The target is a DUF3892 domain-containing protein from Eubacteriales.

Target sequence: MKNSKIIKIKKNHDGKITDVLLENGEILPLNHAIMMAREHIIEGVGVVKGKDGGEYLVADPDIMDVENLKDLPKF

Starting nanobody, numbered sequentially: DVQLVESGGGLVQPGGSLRLSCAASGFTISTALMSWFRQAPGKEREFIGAISPGGGIVYYAVSEKGRFTISRDNSKNTLYLQMNSLRPEDTAVYYCAALGPRGSDETGRPPEYWGQGTLVTVSS

Predicted structure:
């Protein structure tokens, strides 16, 4: 079973990612994508915990075409 | 008053089947990421799978071997877990969980709700 990758992002007024688009066509709010990445069902991303206690998506540059998710095409 | 209530657990013989239900109240399940987890005695909680809001795409844990099927019935506001070919290793408390619509930003935590769990025991 091949997991989906994030192919596009949506940003809010402050430039922060709010949604992601998967290869399978599904659009996920960022918090849903983080939960799914924690459970290893989104290819090419991991989850890190920041000093603020928040969780963040991090791209694996060996699998993704970009080093930062913010560099993905927008939708 | 969001509430999730699992049912359908019990004692079953190896090779048997069970269908677990998770009845939701206080929200519409098609608006949330609905998930099943389990926790065996002495082990960490284990993700089984999730069904996305809206279109209902189902995502299973990589370790899942196709014995379990997640579905929902929006008319009954109920999430299901169909478990087939059960083994003693499937003995656990099974939980449903709901992750609501997005939080306020990338650091905000969305509403997260858990059921009380239903015990499944697979033994001869």
């Amino acid at each position: 079973m091949k997991n989906s990758k994030i192919i596009k992002i949506k940003k809010n007024h402050d430039g922060k990612i709010t949604d992601v688009l998967l290869e399978n066509g599904e659009i996920l709010p960022l918090n849903h994508a983080i939960m799914m990445a924690r459970e290893h069902i989104i290819e090419g991303v991991g989850v890190v915990k920041g000093k603020d206690g928040g969780e963040y998506l991090v791209a694996d540059p060996d699998i993704m075409d970009v080093e930062n998710l913010k560099d993905l095409p927008k939708f | 008053d969001v509430q999730l209530v699992e049912s359908g657990g019990g004692l079953v013989q190896p090779g048997g089947s069970l269908r677990l239900s998770c009845a939701a109240s206080g929200f519409t399940i098609s608006t949330a990421l609905m998930s099943w987890f389990r926790q065996a005695p002495g082990k960490e909680r284990e993700f089984i799978g999730a069904i996305s809001p809206g279109g209902g795409i189902v995502y299973y844990a990589v370790s899942e071997k196709g014995r379990f099927t997640i579905s929902r019935d929006n008319s009954k506001n109920t999430l299901y877990l169909q478990m087939n070919s059960l083994r003693p290793e499937d003995t656990a408390v099974y939980y449903c969980a709901a992750l609501g619509p997005r939080g306020s930003d990338e650091t905000g935590r969305p509403p997260e709700y858990w059921g009380q769990g239903t015990l499944v025991t697979v033994s001869s």

All structures and binding effects described here are computed and, however plausible, have not been measured.

## Variant 1: Arg102 and Glu106

The binder's CDR3 takes glycine in place of Arg102, which forms a salt bridge with target Asp19 and touches Pro29, and aspartate in place of Glu106, which touches target Lys16. The modelled interface improves, and this variant becomes the current lead. Both new residues only graze the target, so the contacts do not explain the gain.

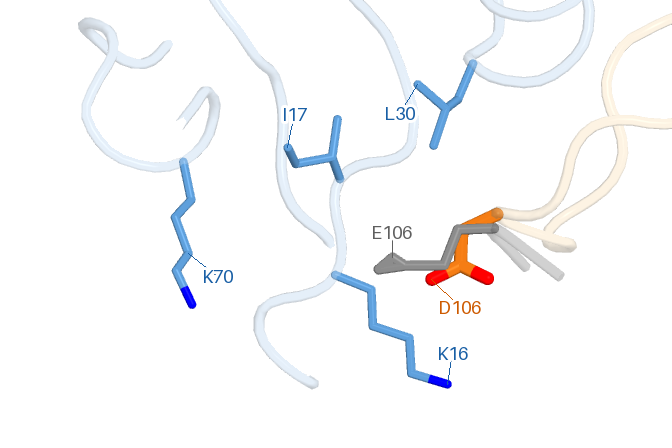
Aspartate (orange) in place of Glu106 (gray), with target Lys16, Ile17, Leu30 and Lys70 in blue. Only one of the repeated predictions is pictured each time, with dashes for its possible hydrogen bonds; the text goes by what most predictions agree on, which may be fewer bonds.

## Variant 2: Val58 and Leu99

Leucine in place of Val58 in CDR2 accompanies serine in place of Leu99 in CDR3. Val58 has no lasting target contact, whereas Leu99 lies against target Asn31, His32 and Met35, with a backbone hydrogen bond to His32. The variant scores far below the current lead. The model cannot place it reliably; loss of the nonpolar Leu99 side chain is a plausible cause, though neither mutation is tested alone.

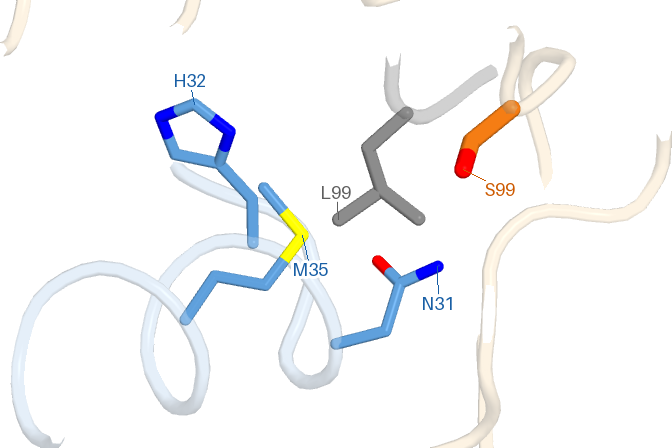
Serine in place of Leu99, with target Asn31, His32 and Met35.

## Variant 3: Ile57

CDR2 carries leucine in place of Ile57, which rests against target Glu26. Predicted affinity is much lower. No dependable binding mode emerges, and since the two residues are isomers, side-chain shape probably matters here beyond hydrophobicity.

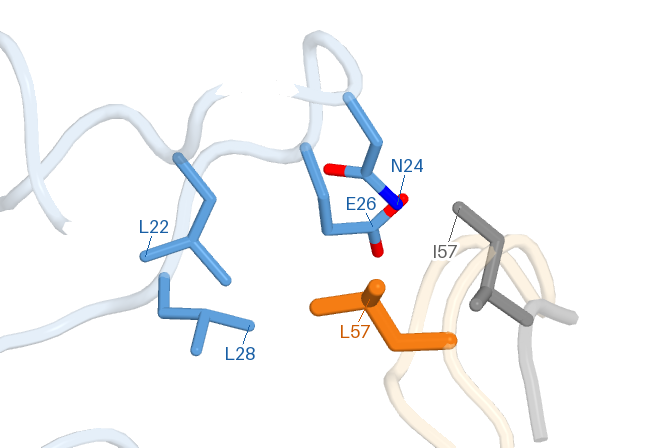
Leucine in place of Ile57, with target Leu22, Asn24, Glu26 and Leu28.

## Variant 4: Leu99 and Thr107

This variant has lysine in place of Leu99, which contacts target Asn31, His32 and Met35, and proline in place of CDR3 Thr107, which contacts target Tyr56. It is far less likely to bind, by the model. Its position on the target is uncertain. A charge beside target Met35 could be responsible, as could a loop constrained by proline.

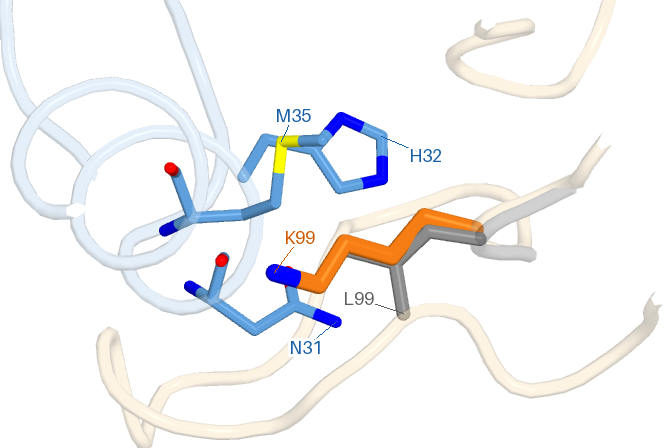
Lysine in place of Leu99, superimposed on the earlier design's pose, with target Asn31, His32 and Met35.

## Variant 5: Gly100 and Asp106

CDR3 receives arginine in place of Gly100, which has a backbone hydrogen bond to target His32, and glutamate in place of Asp106, which only skims the surface around target Lys16 and Leu30. The predicted effect is positive, and both mutations are carried forward.

Arg100 makes backbone hydrogen bonds to target Asn31 and His32. The restored Glu106 touches target Lys16 and Leu30, hydrogen-bonds to the Ile17 backbone and forms a salt bridge with Lys70. Binder Pro101 and Thr107 also gain contacts. Glutamate's longer reach may help, but it lacks these polar bonds in the starting design, which suggests that the two mutations reseat the loop together.

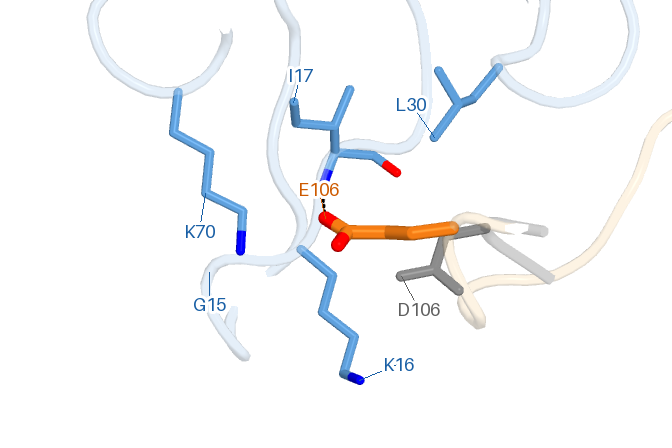
Glutamate in place of Asp106, with target Lys16, Ile17, Leu30 and Lys70.

## Variant 6: Leu99 and Gly108

Aspartate in place of Leu99 is paired with tyrosine in place of Gly108, also in CDR3. The leucine sits against target His32 and Met35, and the glycine shares a main-chain hydrogen bond with target Glu55. The modelled interface deteriorates sharply. Both positions keep their backbone bonds, and Tyr108 adds contacts with target Ile34, Met35 and Arg38, but Asp99 loses Met35. An acid probably suits this nonpolar spot poorly, although the loop may also need glycine's flexibility.

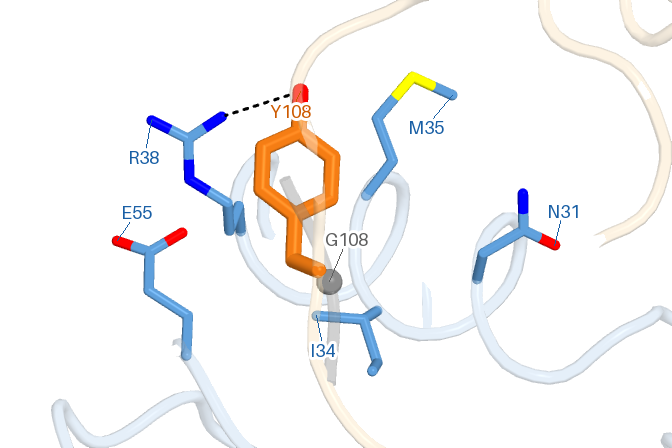
Tyrosine in place of Gly108, with target Ile34, Met35, Arg38 and Glu55.

## Variant 7: Ser35 and Tyr59

CDR1 has threonine in place of Ser35, which just brushes target Met35, and CDR2 has alanine in place of Tyr59, which contacts target Leu22, Glu26, Met36 and Ile41 and hydrogen-bonds to Asn24 and Glu26. Predicted affinity is far lower. Thr35 now meets target Met35, but Ala59 retains only Ile41. Losing both the aromatic ring and its hydroxyl is the likelier cause.

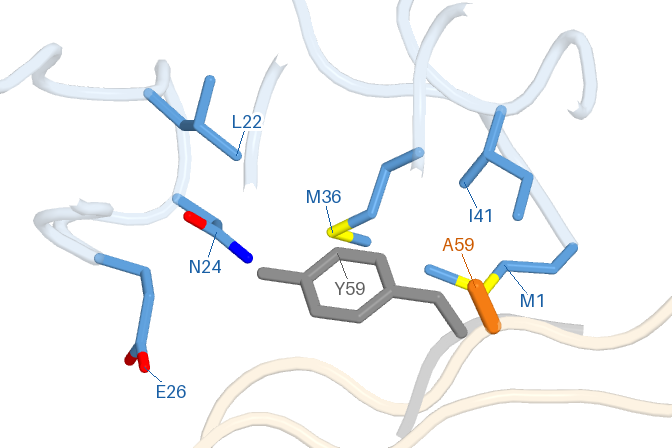
Alanine in place of Tyr59, with target Leu22, Asn24, Glu26, Met36 and Ile41.

## Variant 8: Pro101

The sole mutation is alanine in place of Pro101, a CDR3 residue touching target Pro29 and His32. The variant scores above the current lead and replaces it. Ala101 keeps the Pro29 contact and forms a backbone hydrogen bond to His32, while binder Tyr60 and Pro111 reach target Met1 and Met35, respectively. Alanine has the amide hydrogen that proline lacks and a freer backbone, either of which may permit the new bond.

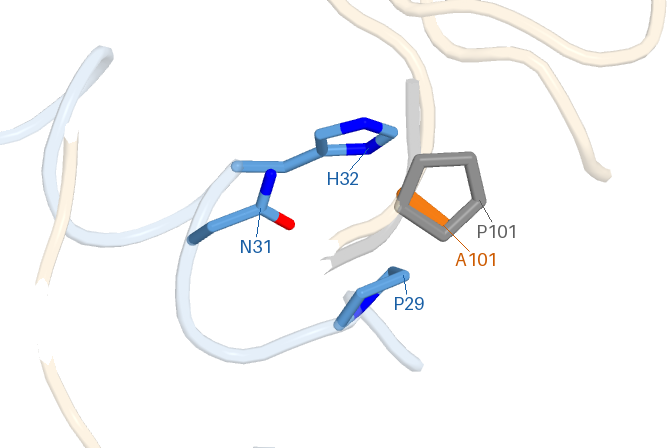
Alanine in place of Pro101, with target Pro29, Asn31 and His32.

## Variant 9: Ser35 and Glu106

Valine in place of Ser35, at the fringe of target Met35, comes with tyrosine in place of Glu106, which engages target Lys16, Ile17, Leu30 and Lys70. The predicted effect is strongly negative. Val35 contacts target Met35, but Tyr106 touches only Thr18. The lost salt bridge and hydrogen bond may account for this, though extra bulk at binder position 35 could contribute.

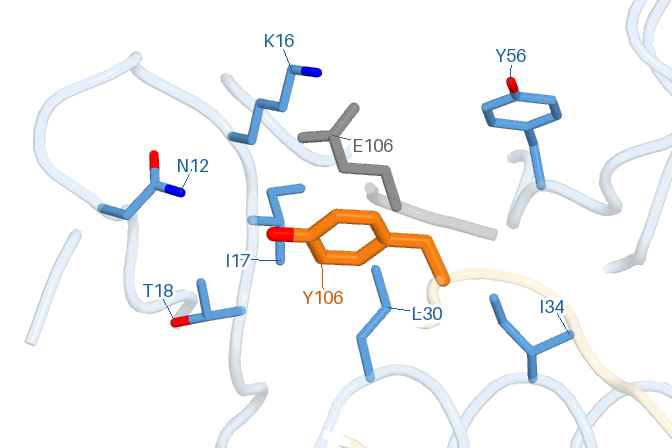
Tyrosine in place of Glu106, with target Lys16, Ile17, Thr18 and Leu30.

## Variant 10: Ser35 and Leu99

Here the binder has isoleucine in place of Ser35, which scarcely reaches target Met35, and tyrosine in place of Leu99, which leans on target His32 and Met35. By the model, binding is much less likely. Both new residues contact Met35, but binder Phe37 loses it, and Ala101 loses target Pro29. The two larger side chains probably crowd the methionine.

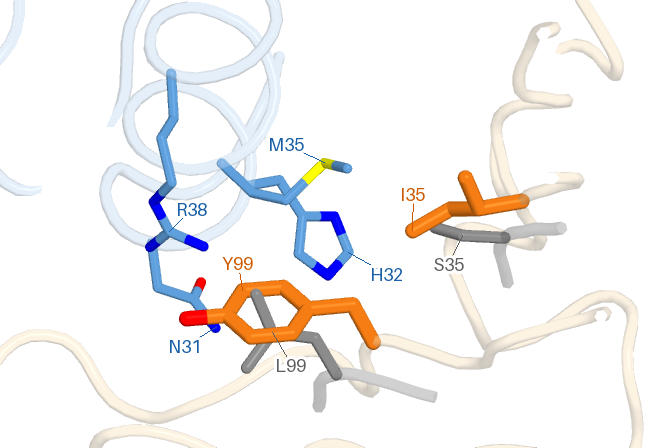
Tyrosine in place of Leu99 and isoleucine in place of Ser35, with target Asn31, His32, Met35 and Arg38.

## Variant 11: Gly102 and Arg109

CDR3 takes arginine in place of Gly102, which has a backbone hydrogen bond to target Asn31, and aspartate in place of Arg109, which grazes target Arg38. Predicted affinity is higher, and both mutations join the current lead.

The restored Arg102 lies against target Asn31, while Asp109 hydrogen-bonds to Asn31 and makes a backbone hydrogen bond to Arg38. Binder Ser104 now engages target Ile17 and Thr18, and binder Leu33 reaches target Met36, though Tyr60 loses target Met1. Removing a positive charge near Arg38 plausibly relieves repulsion, but the two effects are not separated.

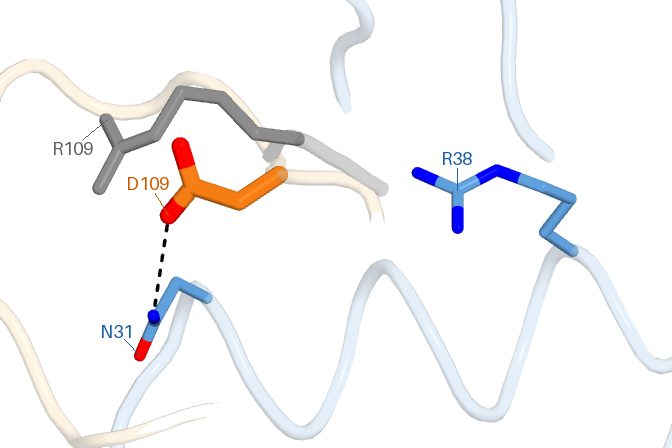
Aspartate in place of Arg109, with target Asn31 and Arg38.

## Variant 12: Leu33 and Glu106

Threonine in place of CDR1 Leu33 is combined with arginine in place of Glu106. The leucine covers target His32, Met35 and Met36, and the glutamate's contacts include the salt bridge to target Lys70. The variant scores far below the current lead. No reliable complex is predicted; charge reversal near Lys70 and reduced nonpolar contact with the methionines are both possible causes.

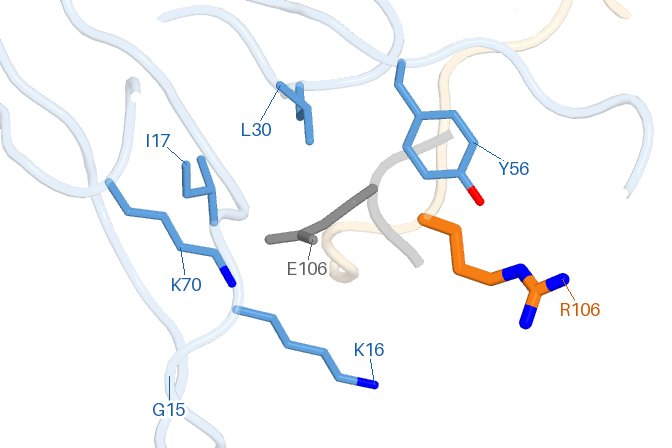
Arginine in place of Glu106, with target Lys16, Ile17, Leu30, Tyr56 and Lys70.

## Variant 13: Ala101

This variant carries leucine in place of Ala101, which touches target Pro29 and has a backbone hydrogen bond to His32. The modelled interface deteriorates severely. The binder finds no well-defined position, and because leucine also has an amide hydrogen, its size is the likely problem.

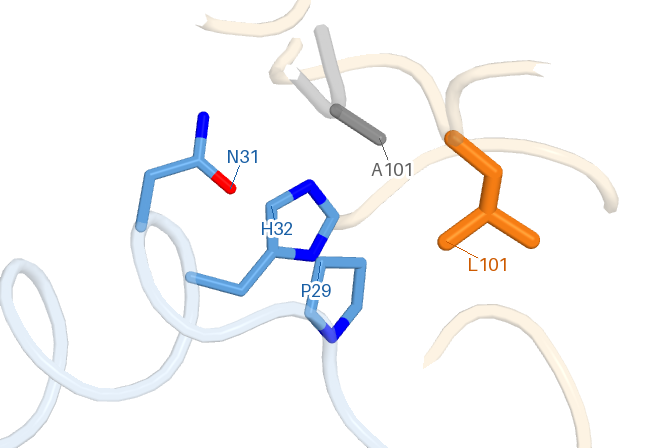
Leucine in place of Ala101, with target Pro29, Asn31 and His32.

## Variant 14: Ser52 and Ile57

CDR2 receives aspartate in place of Ser52, which hydrogen-bonds to target Glu26, and valine in place of Ile57, which rests on the same glutamate. Predicted affinity is much lower. Val57 keeps that contact, but Asp52, now touching target Leu28, brings a negative charge close to Glu26, and binder Tyr59 loses its hold on Glu26. Repulsion is the probable cause, although the valine may share responsibility.

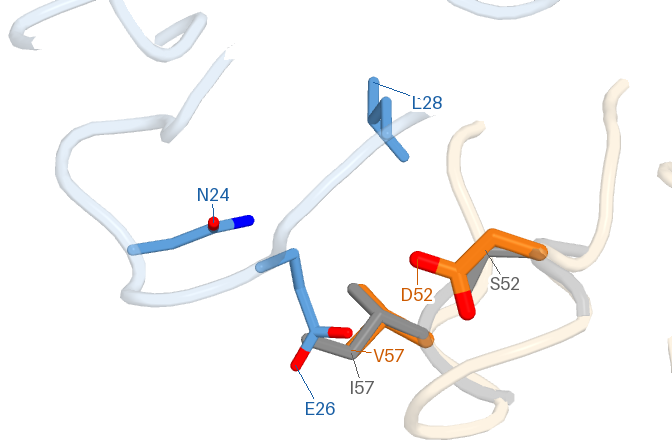
Aspartate in place of Ser52 and valine in place of Ile57, with target Asn24, Glu26 and Leu28.

## Variant 15: Arg100 and Arg102

The mutations are asparagine in place of Arg100, which has a backbone hydrogen bond to target Asn31, and aspartate in place of Arg102, which touches that residue. The predicted effect is large and negative. Both new residues hydrogen-bond to Asn31, so local contacts do not explain the result. Binder Ser104 loses target Ile17 and Thr18, and Glu106 loses target Leu30, perhaps reflecting a shift of the loop.

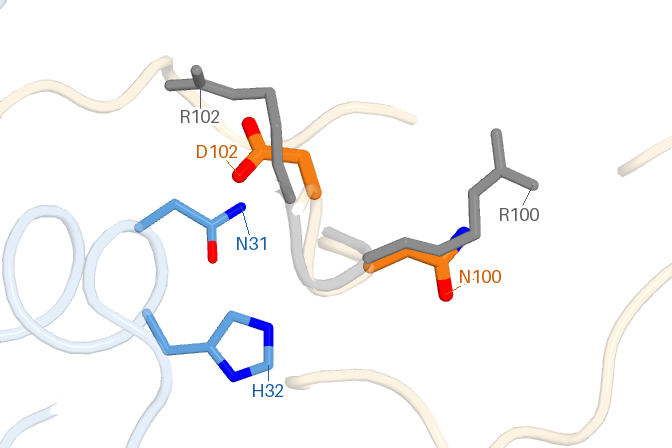
Asparagine in place of Arg100 and aspartate in place of Arg102, with target Asn31 and His32.

## Variant 16: Tyr59 and Asp109

Glutamine in place of Tyr59 accompanies leucine in place of Asp109. The tyrosine spans target Leu22, Asn24, Glu26, Met36 and Ile41, and the aspartate bonds to target Asn31 and Arg38. The model finds this variant far less likely to bind. Its placement is unresolved, but glutamine presumably cannot match the ring's nonpolar surface, and leucine's side chain cannot hydrogen-bond.

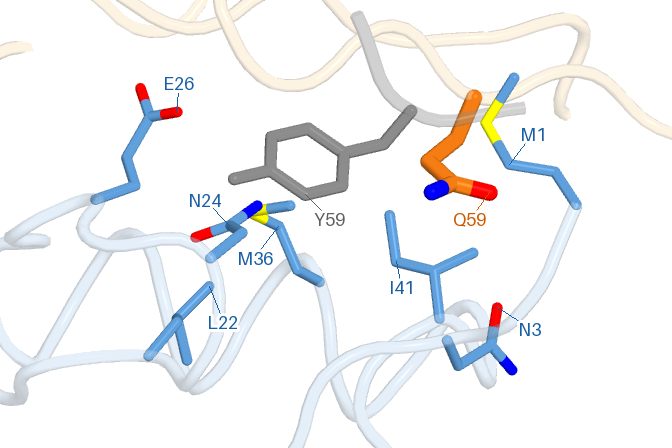
Glutamine in place of Tyr59, with target Leu22, Asn24, Glu26, Met36 and Ile41.

## Variant 17: Leu33

CDR1 has histidine in place of Leu33, which lies across target His32, Met35 and Met36. The variant scores far below the current lead. No trustworthy arrangement is found, suggesting that a rigid, polar ring fits poorly against the two methionines.

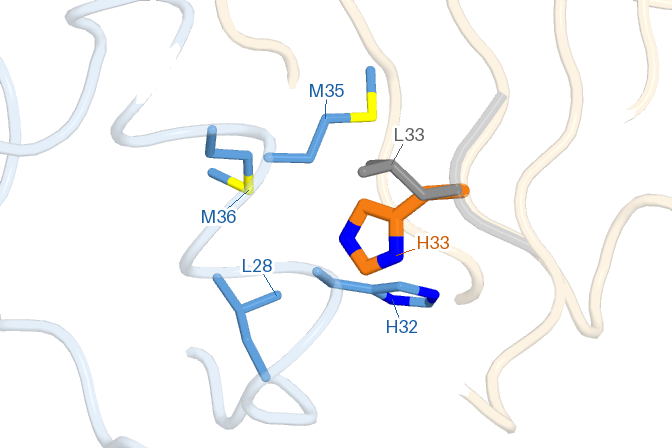
Histidine in place of Leu33, superimposed on the earlier design's pose, with target Leu28, His32, Met35 and Met36.

## What the predictions favor

Variant 11 is the best design overall, with a confidently modelled interface and far higher predicted affinity than the start. Its net mutations are arginine in place of Gly100, alanine in place of Pro101 and aspartate in place of Arg109.

Final sequence: DVQLVESGGGLVQPGGSLRLSCAASGFTISTALMSWFRQAPGKEREFIGAISPGGGIVYYAVSEKGRFTISRDNSKNTLYLQMNSLRPEDTAVYYCAALRARGSDETGDPPEYWGQGTLVTVSS

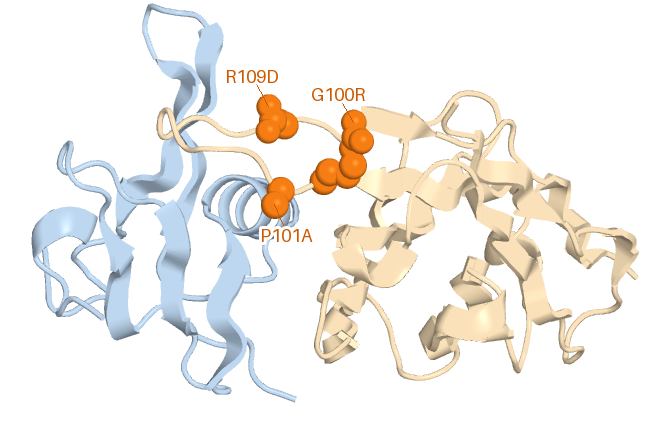
The final complex, with the target pale blue, the binder pale orange and side chains that differ from the start as orange spheres.

Against the target helix bearing His32, Met35 and Met36, the predictions favor medium-sized aliphatic side chains, namely binder Leu33 and Leu99, supported by Phe37 and a small Ser35. Around target Glu26, they favor binder Ser52 as a neutral hydrogen-bond partner, Ile57 for its shape, and Tyr59 for both ring and hydroxyl.

In CDR3, they favor a small Ala101 and backbone hydrogen bonds to target Asn31, His32 and Glu55. Acidic residues appear to suit binder positions 106 and 109, near target Lys70 and Arg38, although that evidence comes from paired mutations.

Single mutations argue most directly against histidine at binder position 33, leucine at 57 and bulk at 101. Less directly, the predictions disfavor polar, charged or aromatic residues at 99, larger residues at 35, an acid at 52, and the loss of the ring at 59 or the acid at 106.